Side-chain replacements in a minibinder against an Actinomycetes toxin

The target is a toxin from Actinomycetes, possibly one domain of it: MYYSPCSTKLTARSTVTVRIHPRVAAKHPEISDDDVRSVFMSALRSRARDTDPVQWVGVGIDGNGRILEFIAVETSDGDWLVFHAMPATKKVLQEIGLRR

The starting binder is a 94-residue minibinder: PKEVLKRIFKEALDIAEKNIEALAEAFGGSKKDQKKLVKNMKKVIKKLKKGSLKDFLKKLPEVEKQKEITAEYLLYTAISNIIEEKLKEYIDSQ

A model of the two together, with the target as the first chain:
Amino acid sequence: MYYSPCSTKLTARSTVTVRIHPRVAAKHPEISDDDVRSVFMSALRSRARDTDPVQWVGVGIDGNGRILEFIAVETSDGDWLVFHAMPATKKVLQEIGLRR
Amino acid sequence: PKEVLKRIFKEALDIAEKNIEALAEAFGGSKKDQKKLVKNMKKVIKKLKKGSLKDFLKKLPEVEKQKEITAEYLLYTAISNIIEEKLKEYIDSQ
Repeated sequence: MYYSPCSTKLTARSTVTVRIHPRVAAKHPEISDDDVRSVFMSALRSRARDTDPVQWVGVGIDGNGRILEFIAVETSDGDWLVFHAMPATKKVLQEIGLRR
Repeated sequence: PKEVLKRIFKEALDIAEKNIEALAEAFGGSKKDQKKLVKNMKKVIKKLKKGSLKDFLKKLPEVEKQKEITAEYLLYTAISNIIEEKLKEYIDSQ
């Protein structure tokens, strides 16, 4: 079962580019771009928001065992920009159905 | 190479174990369900510590196919991601 937004495209994943917006590291210097990319690619849950462009909010576990939330948009067919990532909040966990 | 992989696996198990409470809090819902999830994750970790990385990797694809977020799913996901990060760090440091 695929929970990452980019996994809905089952074809050549090697061509997927996931960019991390510089503001993520600026706000959360303890979270590396690789941590964010890992969480995005292996999200436990994600949901599409009713926005234009569609924002995908998700949660996963990074390479340091931390639970991170993210928000991403598809920038072109199969490419992504993650413009928000931080330690998971109750609000996001509730939004995606993992917490009451 | 083989000694490095054994060390990385042991480190990943230790890190995942330290995060059991946080994982249960994020994914467990009620406090009762969180305590149950902690208990189940401790059982899974104890079993994983008795096995090898090879045993872990053999089972990982089956666990990743689960539809429900379980103690096993959470821990296998966490451990897999930690291993990948530590391998990247090791390779980059060579």

None of these binders has been made or assayed, so every structure and outcome is a computed prediction.

Round 1. What does I82->W, in the binder's fourth helix, do to the starting design?

Prediction: The variant scores below it. I82 lies against the target's loop glycines G63 and G65, whereas the tryptophan variant cannot be placed reliably on the target. The double ring may be too bulky to fit against that backbone. The starting design remains the template, the best design so far, on which each round builds.

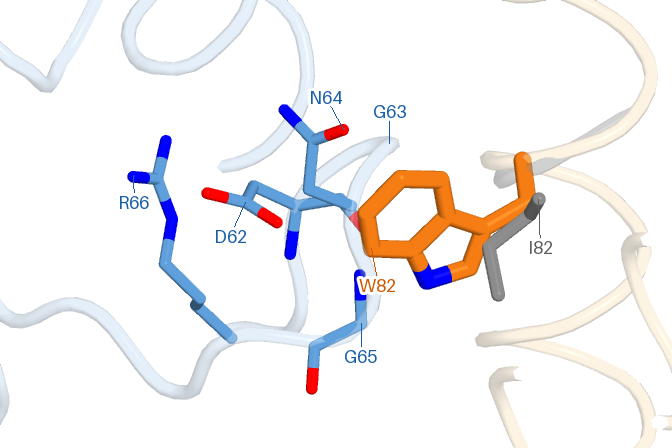
I82->W laid onto the earlier design's pose near target G63 and G65, with the old side chain gray, the new one orange and target residues blue. Throughout, dashed lines are the polar contacts of just the one model drawn; some don't hold up in repeat predictions, and the text doesn't count them.

Round 2. How does the binder fare with I69->V in a loop and I82->V in helix 4?

Prediction: The calculation disfavors the pair. In the template, I69 rests on target R45 and I82 on the two glycines, but the variant has no dependable docking arrangement. Valine is one carbon smaller and might fall short at either site, though the two effects cannot be separated.

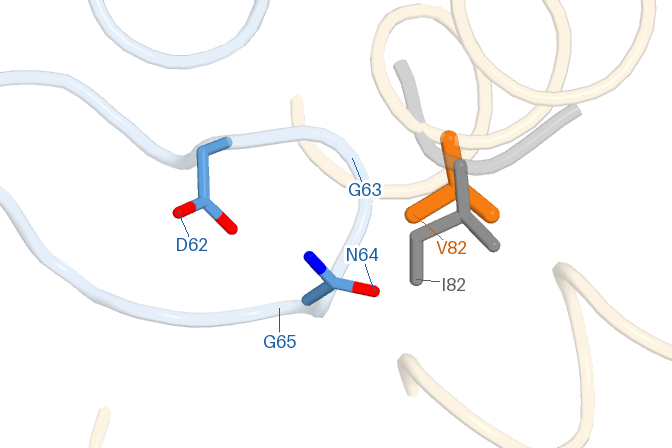
I82->V beside target D62, G63, N64 and G65.

Round 3. What follows from L74->I and E85->K, both in helix 4?

Prediction: This design scores far above the template and takes its place. Binder E85 holds a negative charge near the target's acidic D34 and D35. K85 instead forms a salt bridge with D35, keeps the contact with G63, and touches and hydrogen-bonds to N64. Elsewhere, binder F27 reaches target I61, and binder N81 gains a hydrogen bond to target S38. Position 74 only grazes the target before and after, so turning repulsion into attraction at 85 is the likelier cause.

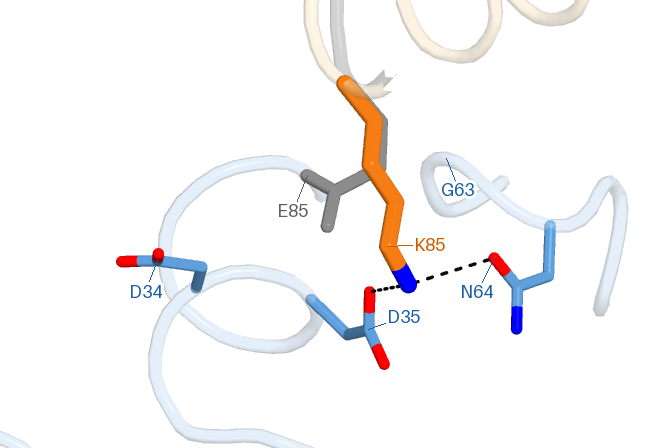
E85->K with target D34, D35, G63 and N64.

Round 4. What if that lysine becomes a serine, K85->S?

Prediction: Serine is strongly disfavored by the calculation. It merely brushes target G63, and the bonds to D35 and N64 disappear. Binder F27 also loses target V59 and I61, and binder N81 loses target S38. This suggests that avoiding a negative charge at 85 is not enough, and that lysine's reach and positive charge contribute in their own right.

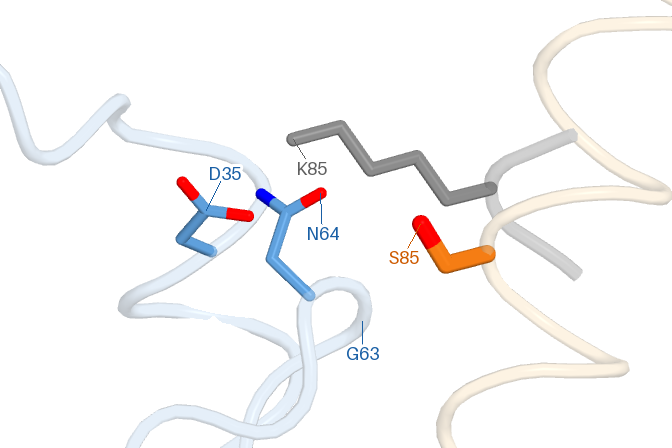
K85->S with target D35, G63 and N64.

Round 5. Where do the loop replacement K67->Y and the helix 4 replacement I82->Q leave the design?

Prediction: It scores far below the template. Binder K67 has only a glancing contact with target R45, and tyrosine finds no lasting partner. Glutamine at 82 sits against target G63, as isoleucine does. A polar amide may suit that spot poorly, but these small contact changes do not explain so large a drop.

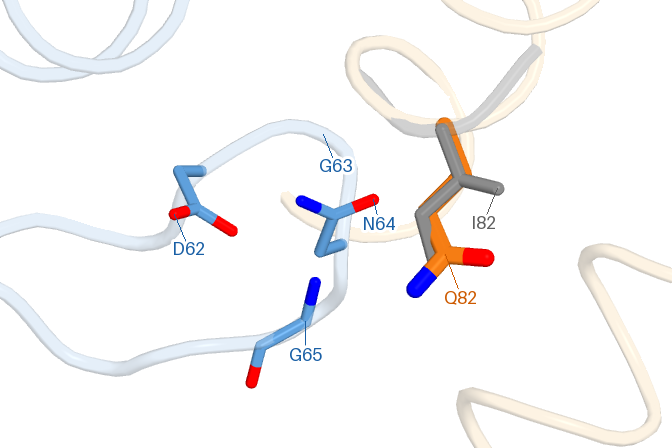
I82->Q next to target residues D62 through G65.

Round 6. How does I82->Y compare on its own?

Prediction: Tyrosine is favored by the calculation and enters the template. It touches target G63 more lightly than isoleucine does, while N19 in the binder's first helix gains a hydrogen bond to the backbone of target G65. The benefit may therefore be indirect, through a small shift in how the binder sits on this loop.

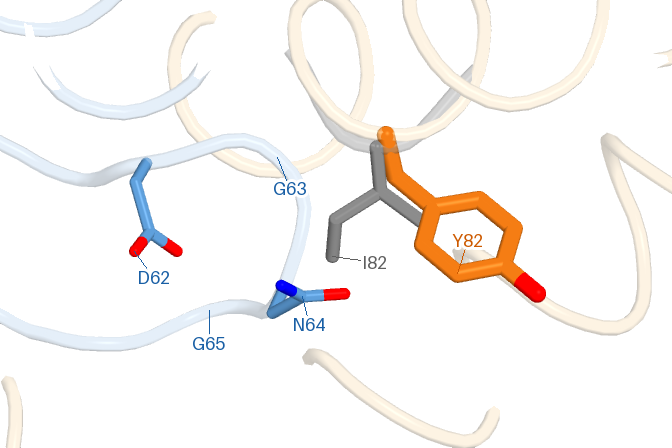
I82->Y alongside target D62, G63, N64 and G65.

Round 7. What happens with N19->E in helix 1 and I69->A in the loop?

Prediction: Together they score far below the template. Binder N19 bonds to the backbone of target G65, and binder I69 covers target L44 and R45; with both replaced, no trustworthy complex emerges. Glutamate cannot donate a hydrogen bond as asparagine can, and alanine offers little nonpolar surface, so either could be responsible.

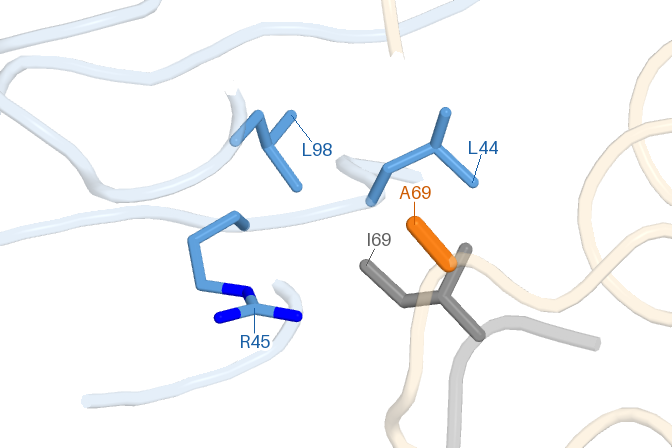
I69->A with target L44, R45 and L98.

Round 8. How are E25->D in helix 1 and I74->W in helix 4 received?

Prediction: The calculation heavily disfavors them. Binder E25 forms a salt bridge with target R99, while the shorter aspartate has only a backbone hydrogen bond to it. W74 presses against target L44 and L98, where isoleucine only skims L44 and I61. However, binder F27 loses target V59 and I61, and binder N19 loses its bond to G65. The tryptophan may make its contacts by displacing more useful ones, although the lost salt bridge could matter too.

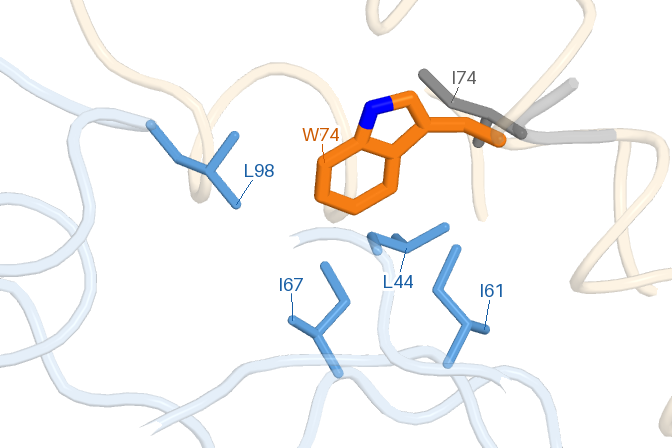
I74->W among target L44, I61, I67 and L98.

Round 9. What is the effect of S80->K in helix 4?

Prediction: The variant scores about level with the template, which keeps S80. Neither side chain holds a steady contact with the target. Added positive charge seems to do little without an acidic partner in reach.

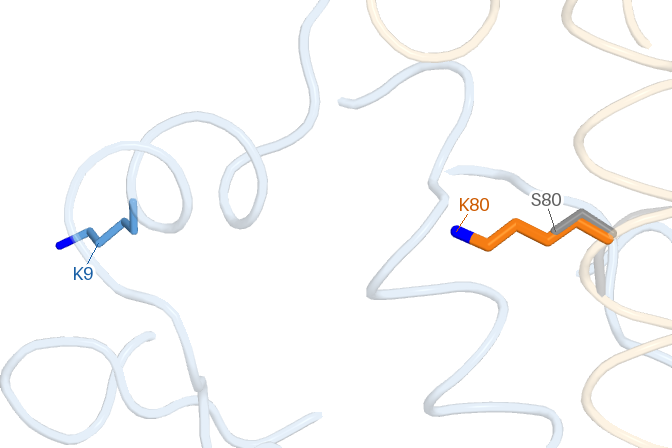
S80->K shown with target K9.

Round 10. What about N81->V with E84->L, in the same helix?

Prediction: The result scores far below the template. Binder N81 hydrogen-bonds to target S38, S42 and the backbone of I61, whereas valine simply leans on target D62. The binder also loses the bond from N19 to target G65 and the packing of K85 against target N64, and new contacts by its I69 and Y82 do not compensate. Position 84 has no stable contact in either form, so the missing amide at 81 is the more plausible cause.

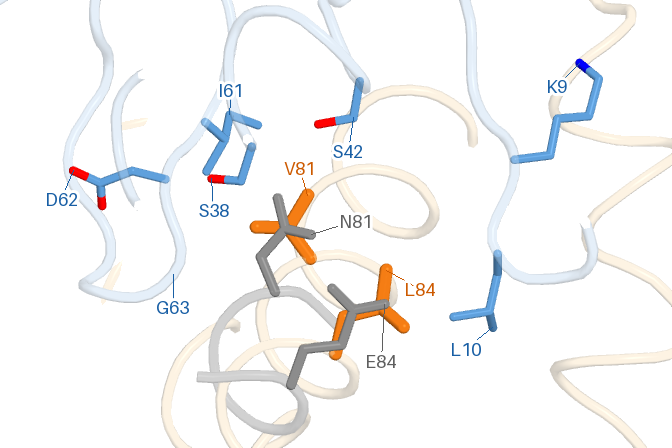
N81->V and E84->L with target residues including S38, S42, I61 and D62.

Round 11. How does helix 4 respond to K85->Q and K88->H?

Prediction: This pair is strongly disfavored by the calculation. In the template, K85 pairs with target D35 and lies along G63 and N64, while K88 just reaches target D34. The variant's position on the target is uncertain. Both replacements largely remove positive charge facing an acidic patch, which probably accounts for the decline and agrees with the serine result at 85.

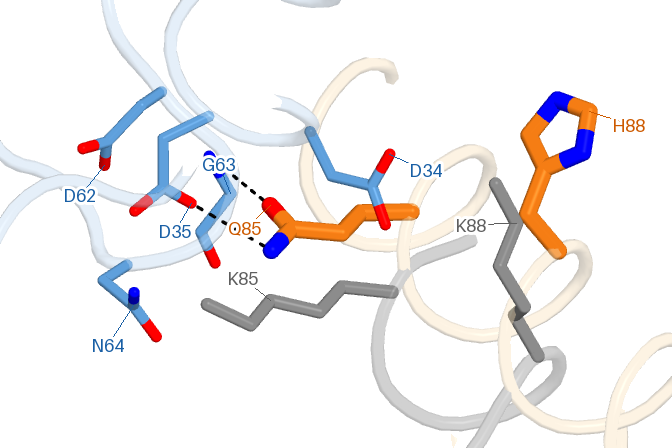
K85->Q and K88->H near target D34, D35, G63 and N64.

Round 12. What comes of A26->I in helix 1 together with N81->L in helix 4?

Prediction: The design scores far below the template. Binder A26 fits against target I67, and N81 supplies hydrogen bonds, but the variant yields no reliable structure for comparison. Leucine's side chain cannot make those bonds, and isoleucine might crowd I67. The share of each is unknown.

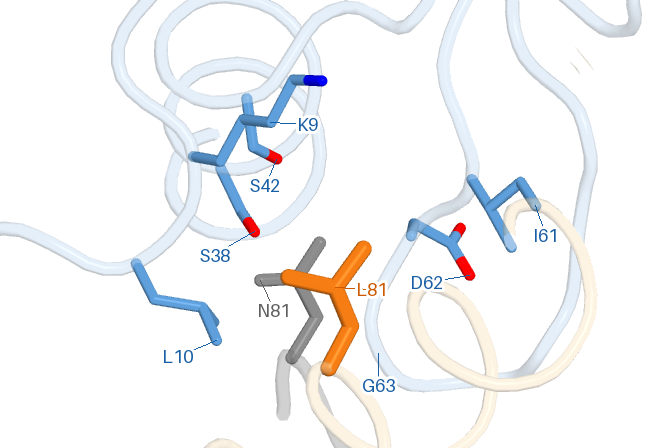
N81->L with target S38, S42, I61 and nearby residues.

Round 13. And if helix 1 takes A26->E and F27->A?

Prediction: The calculation disfavors this by a wide margin. Binder F27 spans a hydrophobic patch of target L44, V59, I61, I67 and L98, with A26 beside it on I67. The variant settles into no convincing arrangement. Removing the ring presumably uncovers the patch, while glutamate brings a charge to a nonpolar surface.

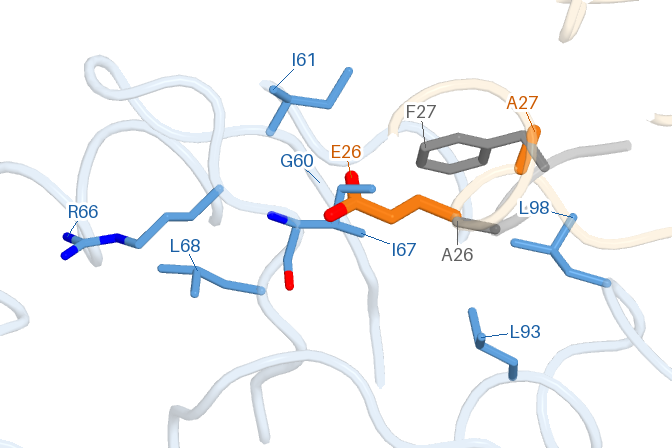
F27->A and A26->E laid onto the earlier design's pose, near target I61, I67, L93 and L98.

Round 14. Where does the binder stand with A78->I and K85->E in helix 4?

Prediction: It scores far below the template. Isoleucine at 78 keeps alanine's contact with target I61 and adds G65, but E85 puts a like charge beside target D35 in place of the salt bridge. Binder I15 and I69 pick up contacts, while N19 and N81 lose hydrogen bonds and F27 loses target V59. Given the other variants at 85, charge reversal is the leading suspect, though the larger residue at 78 may contribute.

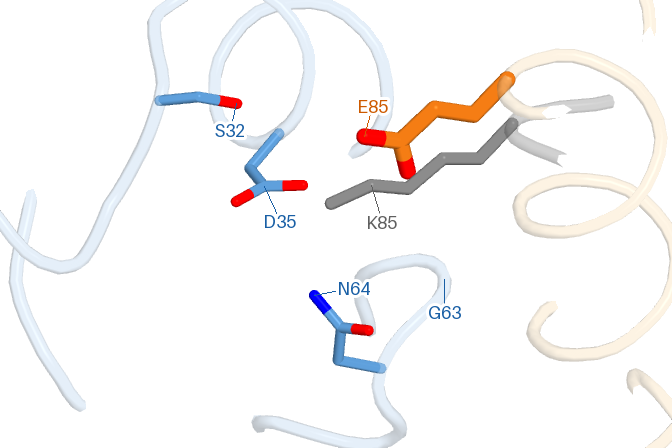
K85->E with target S32, D35, G63 and N64.

Round 15. What do I69->F in the loop and Y73->L in helix 4 bring?

Prediction: They are sharply disfavored by the calculation. Binder position 69 stays on target L44 but trades R45 for L98, and position 73 meets L44 with either side chain. The branched isoleucine may fit this strand better than a ring, but the contacts offer no clear account of such a large loss.

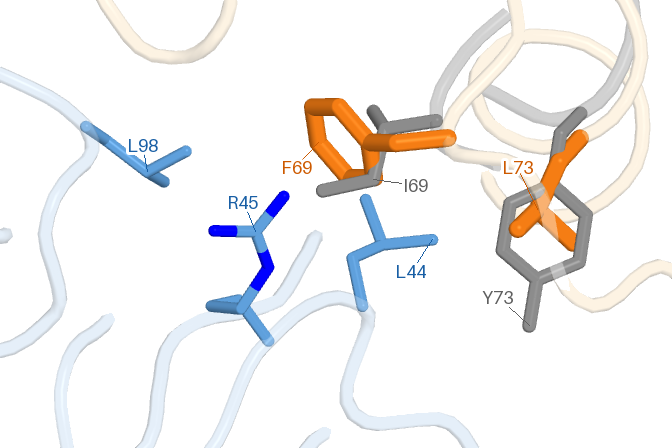
I69->F and Y73->L beside target L44, R45 and L98.

Round 16. How do L23->Y in helix 1 and Y73->K in helix 4 turn out?

Prediction: The variant scores above the template, and both replacements are carried forward. Y23 retains leucine's contacts with target I61 and I67 and adds a hydrogen bond to the backbone of G65, while binder N19 gives up its own. K73 still lies against target L44, presumably through its hydrocarbon stem. Binder T77 leaves L44, and N81 loses its bond to target S38. Tyrosine's combination of a nonpolar ring and a polar tip could explain the gain, but neither replacement is tried alone.

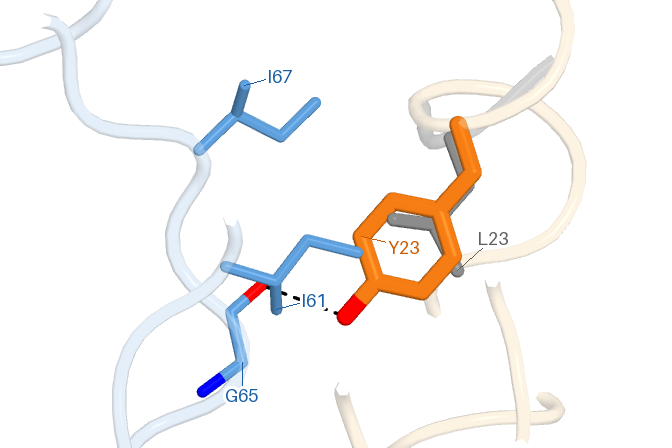
L23->Y with target I61, G65 and I67.

Round 17. What results from A26->Q and F27->V in helix 1?

Prediction: The pair scores below the template. Glutamine keeps the contact with target I67, but valine reaches only target L98, giving up L44, V59, I61 and I67. Binder I69 and T77 gain contacts with target L98 and L44, respectively, without making up the difference. Valine is probably too small to cover the patch.

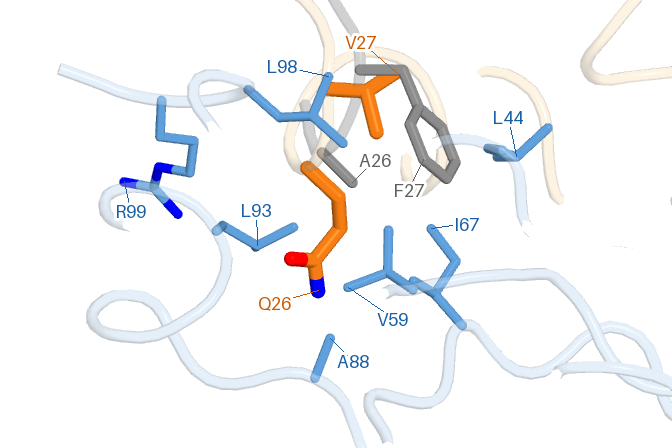
F27->V and A26->Q among target residues including L44, V59, I67 and L98.

Round 18. How does the design do with A22->D in helix 1 and I45->M in helix 2?

Prediction: The calculation has no clear preference, so the template stands. Binder position 22 only grazes target I67 in either form, and binder position 45 makes no sustained contact. K85 loses its hydrogen bond to target N64 at little apparent cost, which hints that its salt bridge matters more.

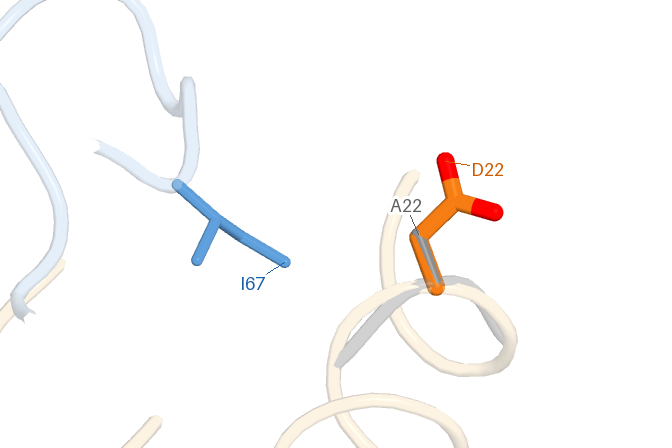
A22->D next to target I67.

Round 19. What happens with E21->D in helix 1 and Y82->I in helix 4?

Prediction: The variant scores about the same as the template and is not adopted. Neither acid at 21 engages the target. I82 touches target G65 as well as the G63 that tyrosine meets, while binder A26 gains target L93 and binder T77 regains L44. Tyrosine's earlier advantage may depend on its surroundings, since the N19 bond that accompanied it is already gone from this template.

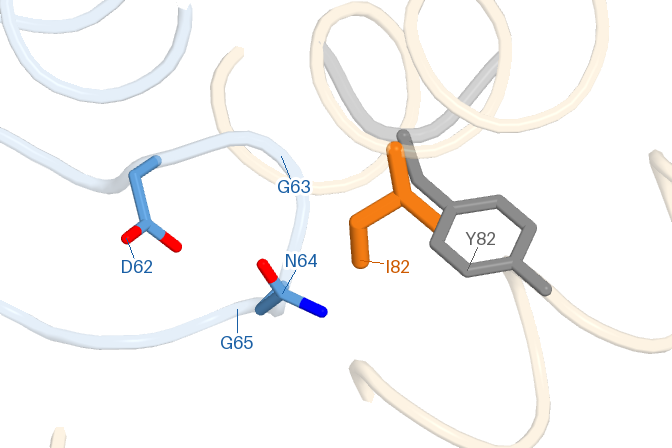
Y82->I beside target residues D62 through G65.

The best design overall comes from round 16 and carries L23->Y, Y73->K, L74->I, I82->Y and E85->K. It scores far above the start, and its interface is predicted with confidence.

Its sequence is: PKEVLKRIFKEALDIAEKNIEAYAEAFGGSKKDQKKLVKNMKKVIKKLKKGSLKDFLKKLPEVEKQKEITAEKILYTAISNYIEKKLKEYIDSQ

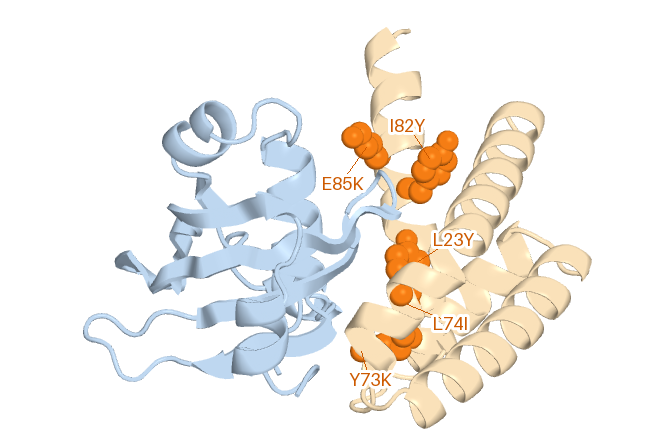
The whole final complex, with the target pale blue, the binder pale orange and the side chains that differ from the start as orange spheres.

What does this target want from a binder?

The predictions favor a large hydrophobic side chain, here F27, over target L44, V59, I61, I67 and L98. Around it, the binder's small A26 and A78 meet I67 and I61, I69 covers L44 and R45, and K73 rests on L44. Binder Y23 joins this packing and hydrogen-bonds to the backbone of target G65.

Along helix 4, they favor an asparagine at 81, bonding to target S42 and the I61 backbone, and tyrosine or isoleucine at 82 against target G63. The clearest preference is for lysine at 85, opposite target D35, with binder K88 nearby pairing with target D34.

The predictions argue against an acidic or short side chain at 85 and against tryptophan at 82. Less directly, because the evidence comes from paired replacements, they also disfavor shrinking F27, making 81 nonpolar, replacing I69 and adding bulk at 74 or 78. Extra contacts are no guarantee of better predicted binding when the hydrophobic patch, the hydrogen bonds or the charge pairing are disturbed along the way.